# Side-chain substitutions in a nanobody designed against a DUF1902 protein

The target was a DUF1902 domain-containing protein from Pseudohalocynthiibacter aestuariivivens.

Target sequence: MKNRLINITATWDGKTGIWVATSTDVQGLAIEAERPEDLESKAETAIANLLGLSDAEALDVIIRFQWIA

Starting nanobody, numbered sequentially: QVQLQESGGGLVQPGGSLRLSCAASGLTSSTYAIGWFRQAPGKEREFVAMIRWISGRTDYADSVKGRFTISRDNGKNTVYLQMDSLKPEDTAVYYCAASDYYRRRYRPEEYYESWGQGTQVTVSS

A model of the two together, with the target as the first chain:
Amino acid sequence: MKNRLINITATWDGKTGIWVATSTDVQGLAIEAERPEDLESKAETAIANLLGLSDAEALDVIIRFQWIA
Amino acid sequence: QVQLQESGGGLVQPGGSLRLSCAASGLTSSTYAIGWFRQAPGKEREFVAMIRWISGRTDYADSVKGRFTISRDNGKNTVYLQMDSLKPEDTAVYYCAASDYYRRRYRPEEYYESWGQGTQVTVSS
Repeated sequence: MKNRLINITATWDGKTGIWVATSTDVQGLAIEAERPEDLESKAETAIANLLGLSDAEALDVIIRFQWIA
Repeated sequence: QVQLQESGGGLVQPGGSLRLSCAASGLTSSTYAIGWFRQAPGKEREFVAMIRWISGRTDYADSVKGRFTISRDNGKNTVYLQMDSLKPEDTAVYYCAASDYYRRRYRPEEYYESWGQGTQVTVSS
């Protein structure tokens, strides 16, 4: 009941060697990273910042990543 | 869909060791964590350990820290629970579980969508 699901699409750009991620659930989310675990960390931060979440609200966020290589 | 099958349970004396295996099929790039839970007779199922699939970071219940080690086989989609220095209170059915969501925490059992059938571990003289 408190959980907030955010869907993220992460696409591998083979030309540049990076993962690029966007979301239809979070306006303006655009992040990139070479490693998936770095993309995960950036996504947590970007979601909290873009949605203006408090620390408590951020704990209720869950993320579904769709990884497209 | 993710399917999980545990194996490696058995009867062992106190102080002994066992290694449990969780064979996973249908894993996708979306699978985020695989964990172990256990349930002793008459008790609620409790968290034992988890490993994040992508990063490999782990978490352990306080009652098993230093005695149990969770790991994964990179080539076989298999997760292991090495259990050392076993005690009678470790007696339980052990369950493997998987979560398809990224979360900050994975201890609550409700965060896992897929579950195995369980394997019995009995620690007794």

All structures and all effects on binding were inferred by computation, not measured.

Variant 1. Arginine in place of the binder's Ile54 was predicted to be unfavorable for binding. This CDR2 isoleucine had rested against target Trp67, a nonpolar contact that a charged side chain may suit less well. No reliable pose emerged.

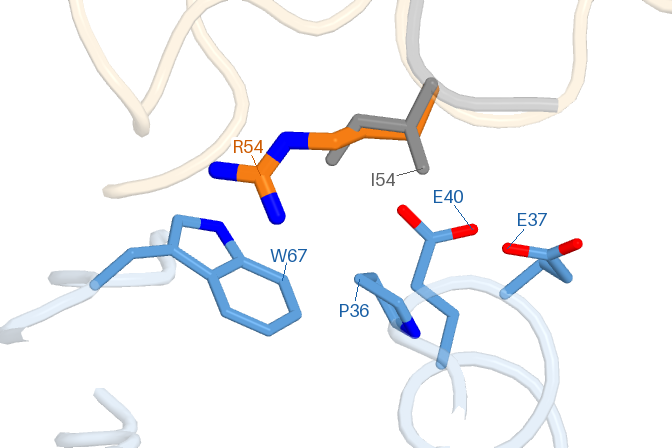
Arginine in place of Ile54, overlaid on the earlier pose near Glu37 and Trp67, with the old side chain gray, the new one orange and target residues blue. Only one of the repeated predictions is pictured each time, with dashes for its possible hydrogen bonds; the text counts only contacts that most of the models share.

Variant 2. With asparagine in place of Ser30 and aspartate in place of Tyr32, both in CDR1, the nanobody was likely a poorer binder. The serine had hydrogen-bonded to the backbone of target Phe65, and the tyrosine had lain against Glu40 and Phe65. The new pose was too uncertain to implicate either substitution.

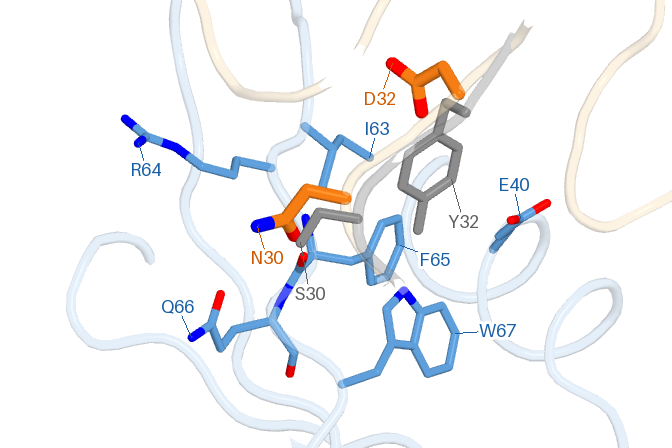
Asparagine at 30 and aspartate at 32, overlaid on the earlier pose near target Glu40 and Phe65.

Variant 3. Following substitution of isoleucine for Tyr32 and asparagine for Arg104, the modelled complex showed impaired binding. The changes removed the ring beside target Phe65 and a CDR3 salt bridge to target Glu44. What replaced those contacts could not be modelled reliably.

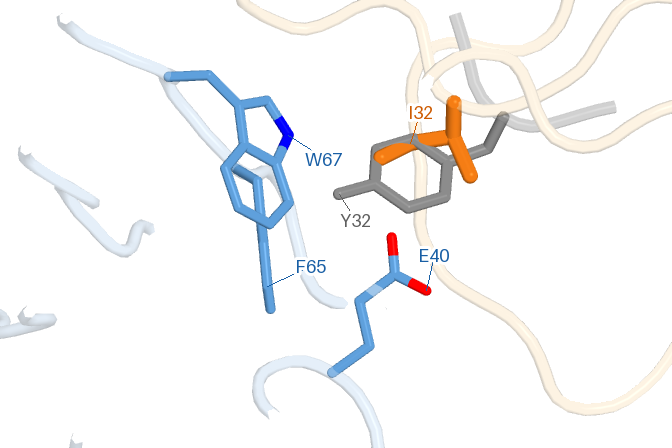
Isoleucine in place of Tyr32, near target Glu40, Phe65 and Trp67.

Variant 4. Introducing valine in place of Arg103 and glutamine in place of Arg104 increased predicted affinity. Valine kept the contact with target Ile62, a natural partner for a nonpolar side chain. Glutamine gave up the salt bridge but lay against target Glu44 and Leu59 and hydrogen-bonded to the Ala58 backbone. Nearby, binder Asp100 gained a salt bridge to target Arg64. Both substitutions were carried forward, their separate contributions unknown.

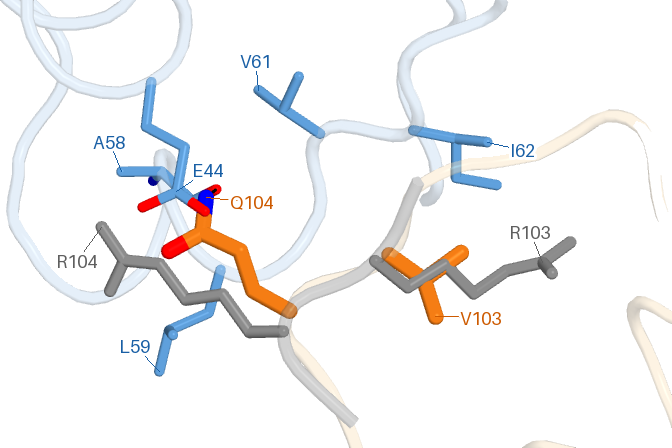
Valine at 103 and glutamine at 104, with target Glu44, Ala58, Leu59 and Ile62.

Variant 5. Glutamate in place of Tyr32 was predicted to be strongly favorable and was retained. In the best design so far, the tyrosine had only grazed target Glu40. Glutamate put a like charge near that residue, so its own contacts did not explain the gain. Adjustments elsewhere may have contributed: binder Ile54 reached target Glu37 and binder Gln104 hydrogen-bonded to Glu44, although other contacts were lost.

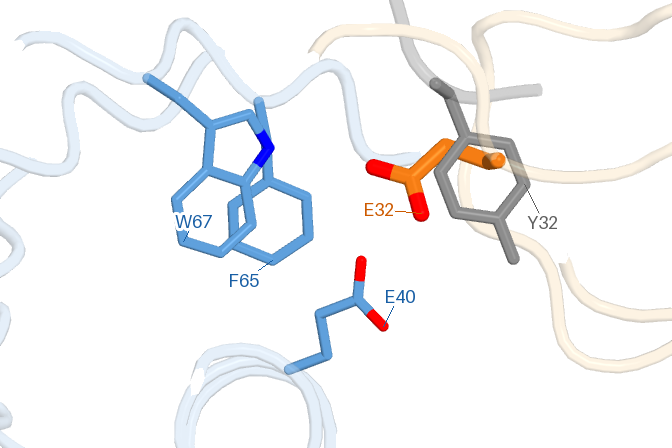
Glutamate in place of Tyr32, near target Glu40, Phe65 and Trp67.

Variant 6. With tryptophan in place of Tyr101, the nanobody was likely a far poorer binder than the best design so far. This CDR3 tyrosine had fitted against the target's strand residues Leu5, Ile62 and Arg64. The larger ring may have been hard to accommodate, but there was no dependable pose to confirm this.

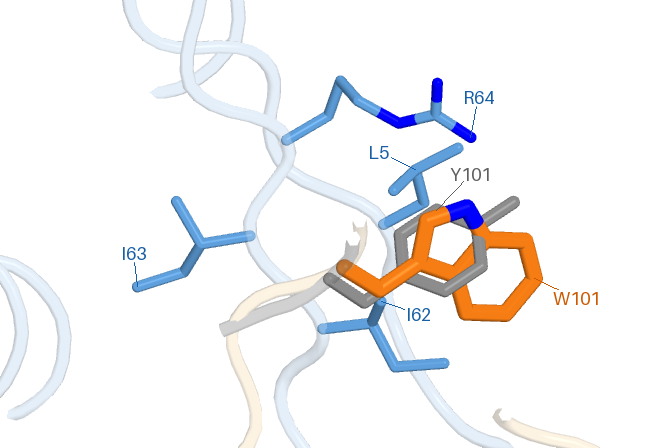
Tryptophan in place of Tyr101, with target Leu5, Ile62 and Arg64.

Variant 7. After leucine replaced Ile54 and threonine replaced Arg105, computed binding was impaired. Leucine still met target Pro36 and Trp67 but no longer Glu37, while the short threonine lost arginine's contact with target Leu59. Binder Gln104 and Tyr111 also lost packing, which new polar contacts elsewhere apparently did not offset.

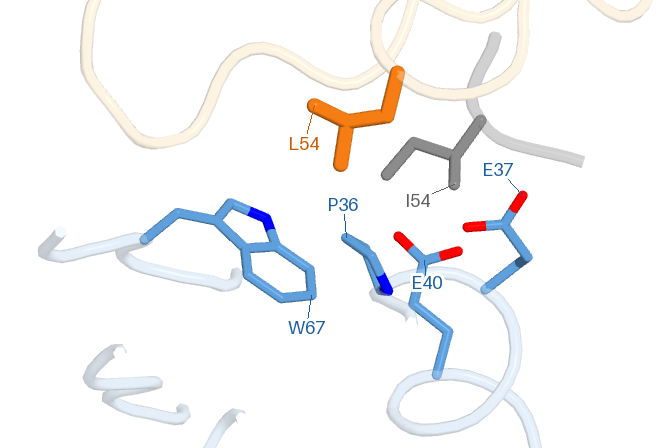
Leucine in place of Ile54, with target Pro36, Glu37 and Trp67.

Variant 8. Introducing isoleucine in place of Ser29 and aspartate in place of Val103 sharply decreased predicted affinity. The serine had merely brushed target Trp67, whereas the valine had rested on Ile62. A carboxylate against that nonpolar residue could be costly, though the paired change and an unreliable pose left the cause open.

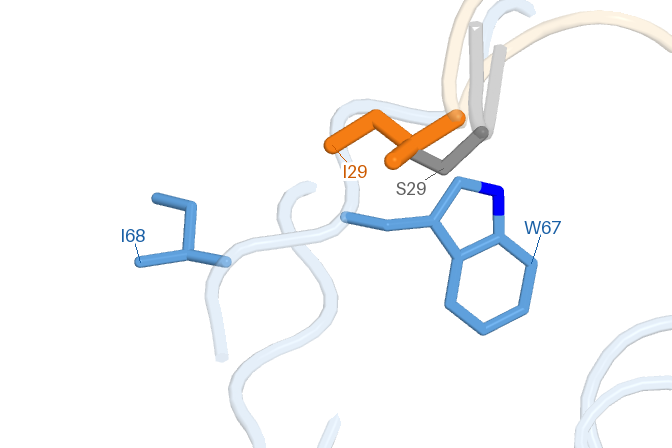
Isoleucine in place of Ser29, overlaid on the earlier pose near target Trp67 and Ile68.

Variant 9. Glycine in place of Ser30, with leucine in place of Tyr102, was predicted to be strongly unfavorable. Position 30 touched the target only lightly before and after. Leucine preserved tyrosine's contacts with target Glu40, Glu44, Ile63 and Phe65, including the backbone hydrogen bond to Ile63. Lacking a hydroxyl, however, it lost the hydrogen bond to Glu44, and binder Gln104 also let go of that residue. Weaker engagement of Glu44 was thus a plausible cause.

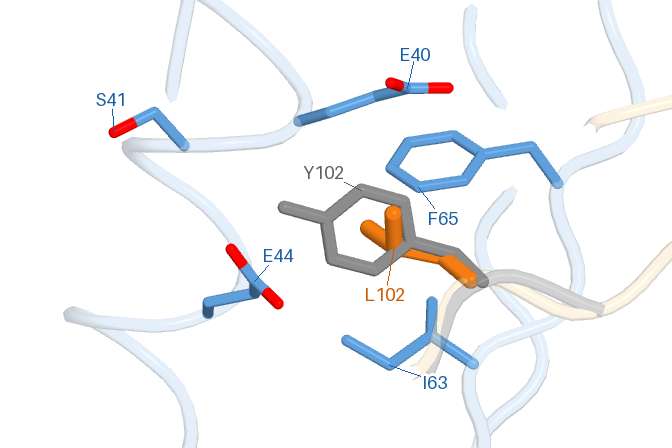
Leucine in place of Tyr102, among target Glu40, Glu44, Ile63 and Phe65.

Variant 10. With serine in place of Arg57 and arginine in place of Gln104, the nanobody was likely a poorer binder. Neither residue at 57 made a lasting target contact. Arginine at 104 kept the contact with target Leu59 but lost glutamine's packing and hydrogen bond with Glu44, despite its complementary charge.

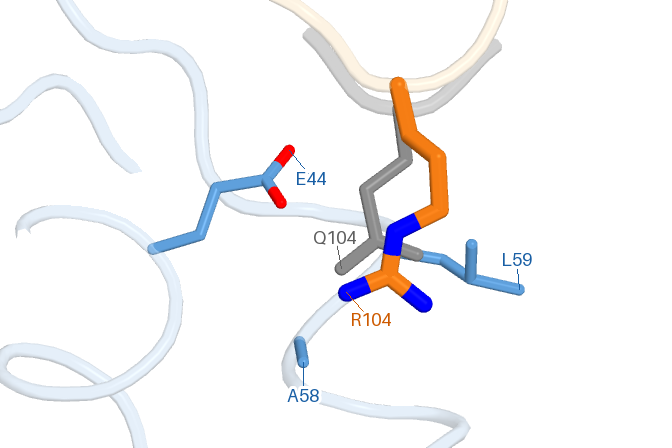
Arginine in place of Gln104, with target Glu44, Ala58 and Leu59.

Variant 11. Following substitution of isoleucine for Val103 and threonine for Gln104, the modelled complex showed greatly impaired binding. Isoleucine still met target Ile62. The shorter threonine formed hydrogen bonds with the backbone of target Val61, but lost the Leu59 contact and the hydrogen bond to Glu44. The new bonds may have come at the cost of a less suitable CDR3 position.

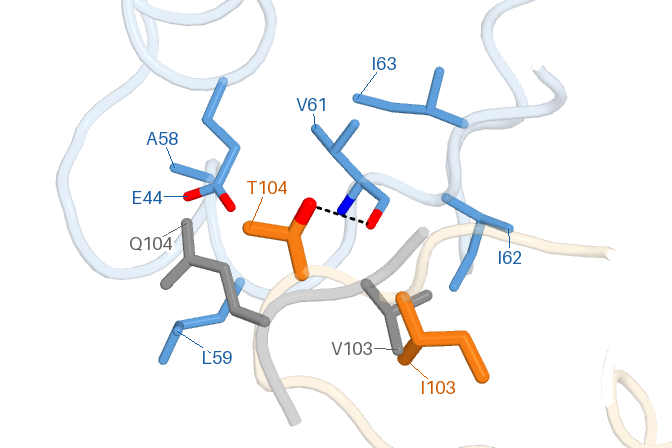
Isoleucine at 103 and threonine at 104, with target Glu44, Leu59, Val61 and Ile62.

Variant 12. Introducing asparagine in place of Ser55 and isoleucine in place of Tyr102 greatly decreased expected affinity, and no credible pose was found. The serine had scarcely reached target Glu37, while the tyrosine had spanned the target's helix and strand. As in variant 9, an aliphatic residue may have been a poor substitute for its ring and hydroxyl.

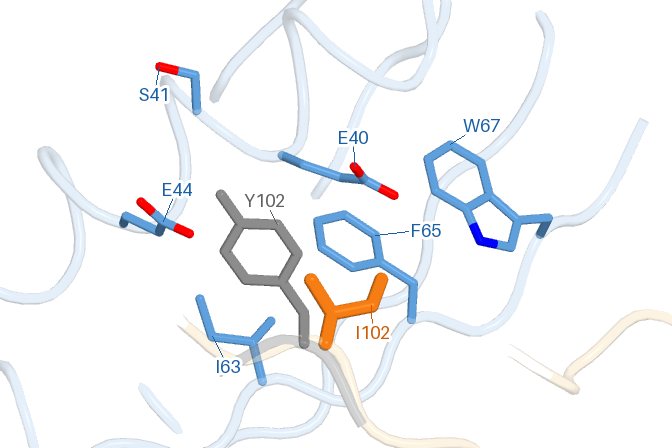
Isoleucine in place of Tyr102, near target Glu40, Glu44, Ile63 and Phe65.

Variant 13. Methionine in place of Ile34, with phenylalanine in place of Ile54, was predicted to be favorable, and both were carried forward. Position 34 made no steady target contact before or after. Phenylalanine met the same target residues as isoleucine, Pro36, Glu37 and Trp67, and its broad ring may have fitted the proline and indole better. Binder Glu32 gained a hydrogen bond to Trp67, while Gln104 lost its bond to Glu44.

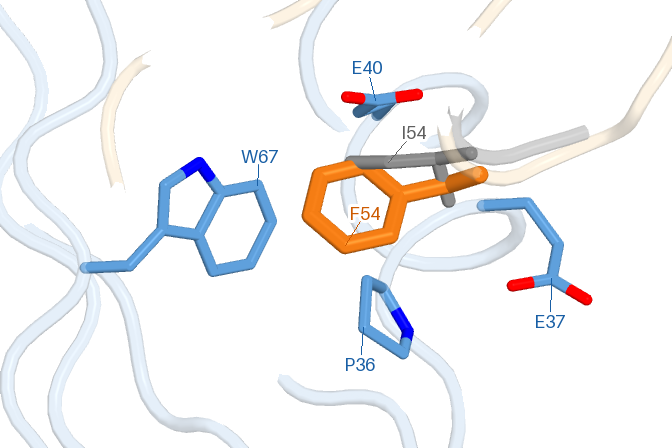
Phenylalanine in place of Ile54, with target Pro36, Glu37 and Trp67.

Variant 14. With tryptophan in place of Tyr101, now on the updated design, the nanobody was likely a poorer binder. Tryptophan still lay against target Ile62 and Arg64 but lacked the tyrosine's hydrogen bond to Arg64. Together with variant 6, this suggested that the site suited tyrosine's size and polarity.

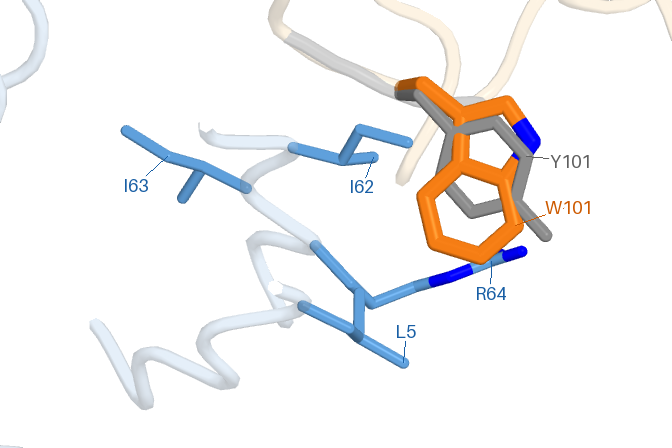
Tryptophan in place of Tyr101, beside target Ile62 and Arg64.

Variant 15. When tryptophan replaced Tyr101 and aspartate also replaced Glu113, computed binding was severely impaired and the pose was uncertain. Glu113 had made no consistent target contact, so the contacts did not explain why the pair fared worse than tryptophan alone.

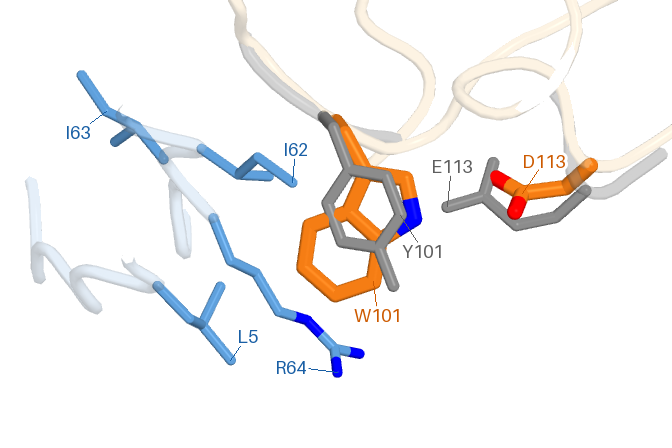
Tryptophan at 101 in the variant carrying aspartate at 113, with target Leu5, Ile62 and Arg64.

Variant 16. Introducing asparagine in place of Glu32 and leucine in place of Phe54 sharply decreased predicted affinity. Asparagine traded the hydrogen bond to target Trp67 for contacts with Arg64 and Phe65, and leucine exchanged target Glu37 for Trp19. Binder Arg52 gained salt bridges to target Glu40 and Glu44, but binder Tyr102 lost its packing against both. The binder appeared to have shifted into a less suitable position.

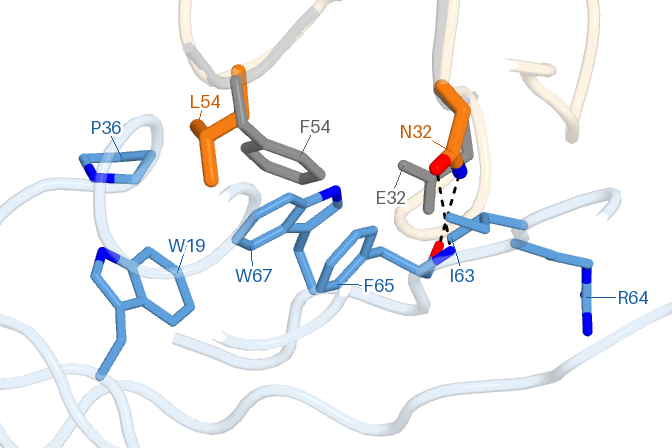
Asparagine at 32 and leucine at 54, with the old binder overlaid on the new pose near target Trp19, Pro36, Phe65 and Trp67.

Variant 17. Isoleucine in place of Phe54, with arginine in place of Gln104, was predicted to be strongly unfavorable. Isoleucine kept the same target partners but offered no ring. Arginine formed a salt bridge with target Glu44 while losing glutamine's hydrogen bond to the Ala58 backbone. Each reversal undid part of an earlier favorable pair, and the salt bridge apparently could not compensate.

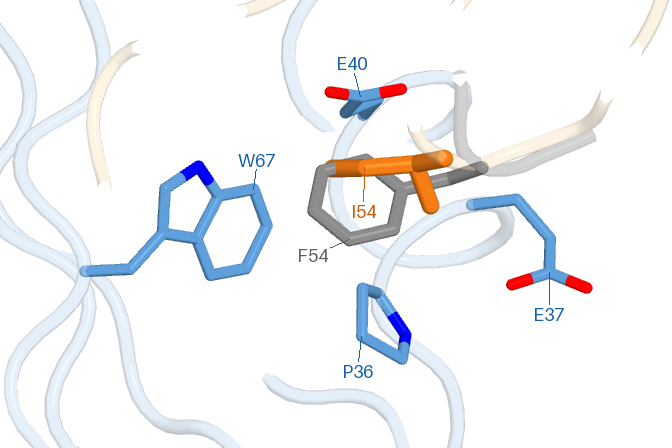
Isoleucine in place of Phe54, with target Pro36, Glu37 and Trp67.

The best design overall was variant 13, which carried Glu32, Met34, Phe54, Val103 and Gln104. It had a confidently modelled interface and was predicted to bind far better than the starting nanobody.

Final sequence: QVQLQESGGGLVQPGGSLRLSCAASGLTSSTEAMGWFRQAPGKEREFVAMIRWFSGRTDYADSVKGRFTISRDNGKNTVYLQMDSLKPEDTAVYYCAASDYYVQRYRPEEYYESWGQGTQVTVSS

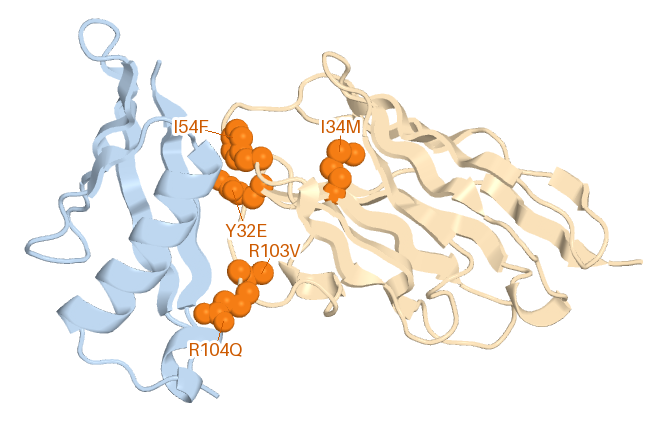
The final complex, with the target pale blue, the binder pale orange and the side chains that differ from the start as orange spheres.

Against this target, the predictions favor an interface carried mainly by CDR3. They favor tyrosine at binder position 101, against target Ile62 and Arg64, and at 102, where it spans the helical Glu40 and Glu44 and the strand residues Ile63 and Phe65. Beside these, they favor a small nonpolar valine at 103 on target Ile62, a neutral, polar glutamine at 104 reaching Glu44, Ala58 and Leu59, and a long arginine at 105 touching Leu59 and pairing with Asp60. Binder Tyr111 adds a further contact with Ile62.

Outside CDR3, they favor an aromatic ring at 54 against target Pro36 and Trp67, and glutamate at 32, which hydrogen-bonds to Trp67 despite lying near Glu40. They disfavor tryptophan at 101 and arginine at 54. Less certainly, because these came in paired substitutions, they disfavor aliphatic residues at 102, charge at 103 and arginine at 104, even though the target offers it an acidic partner.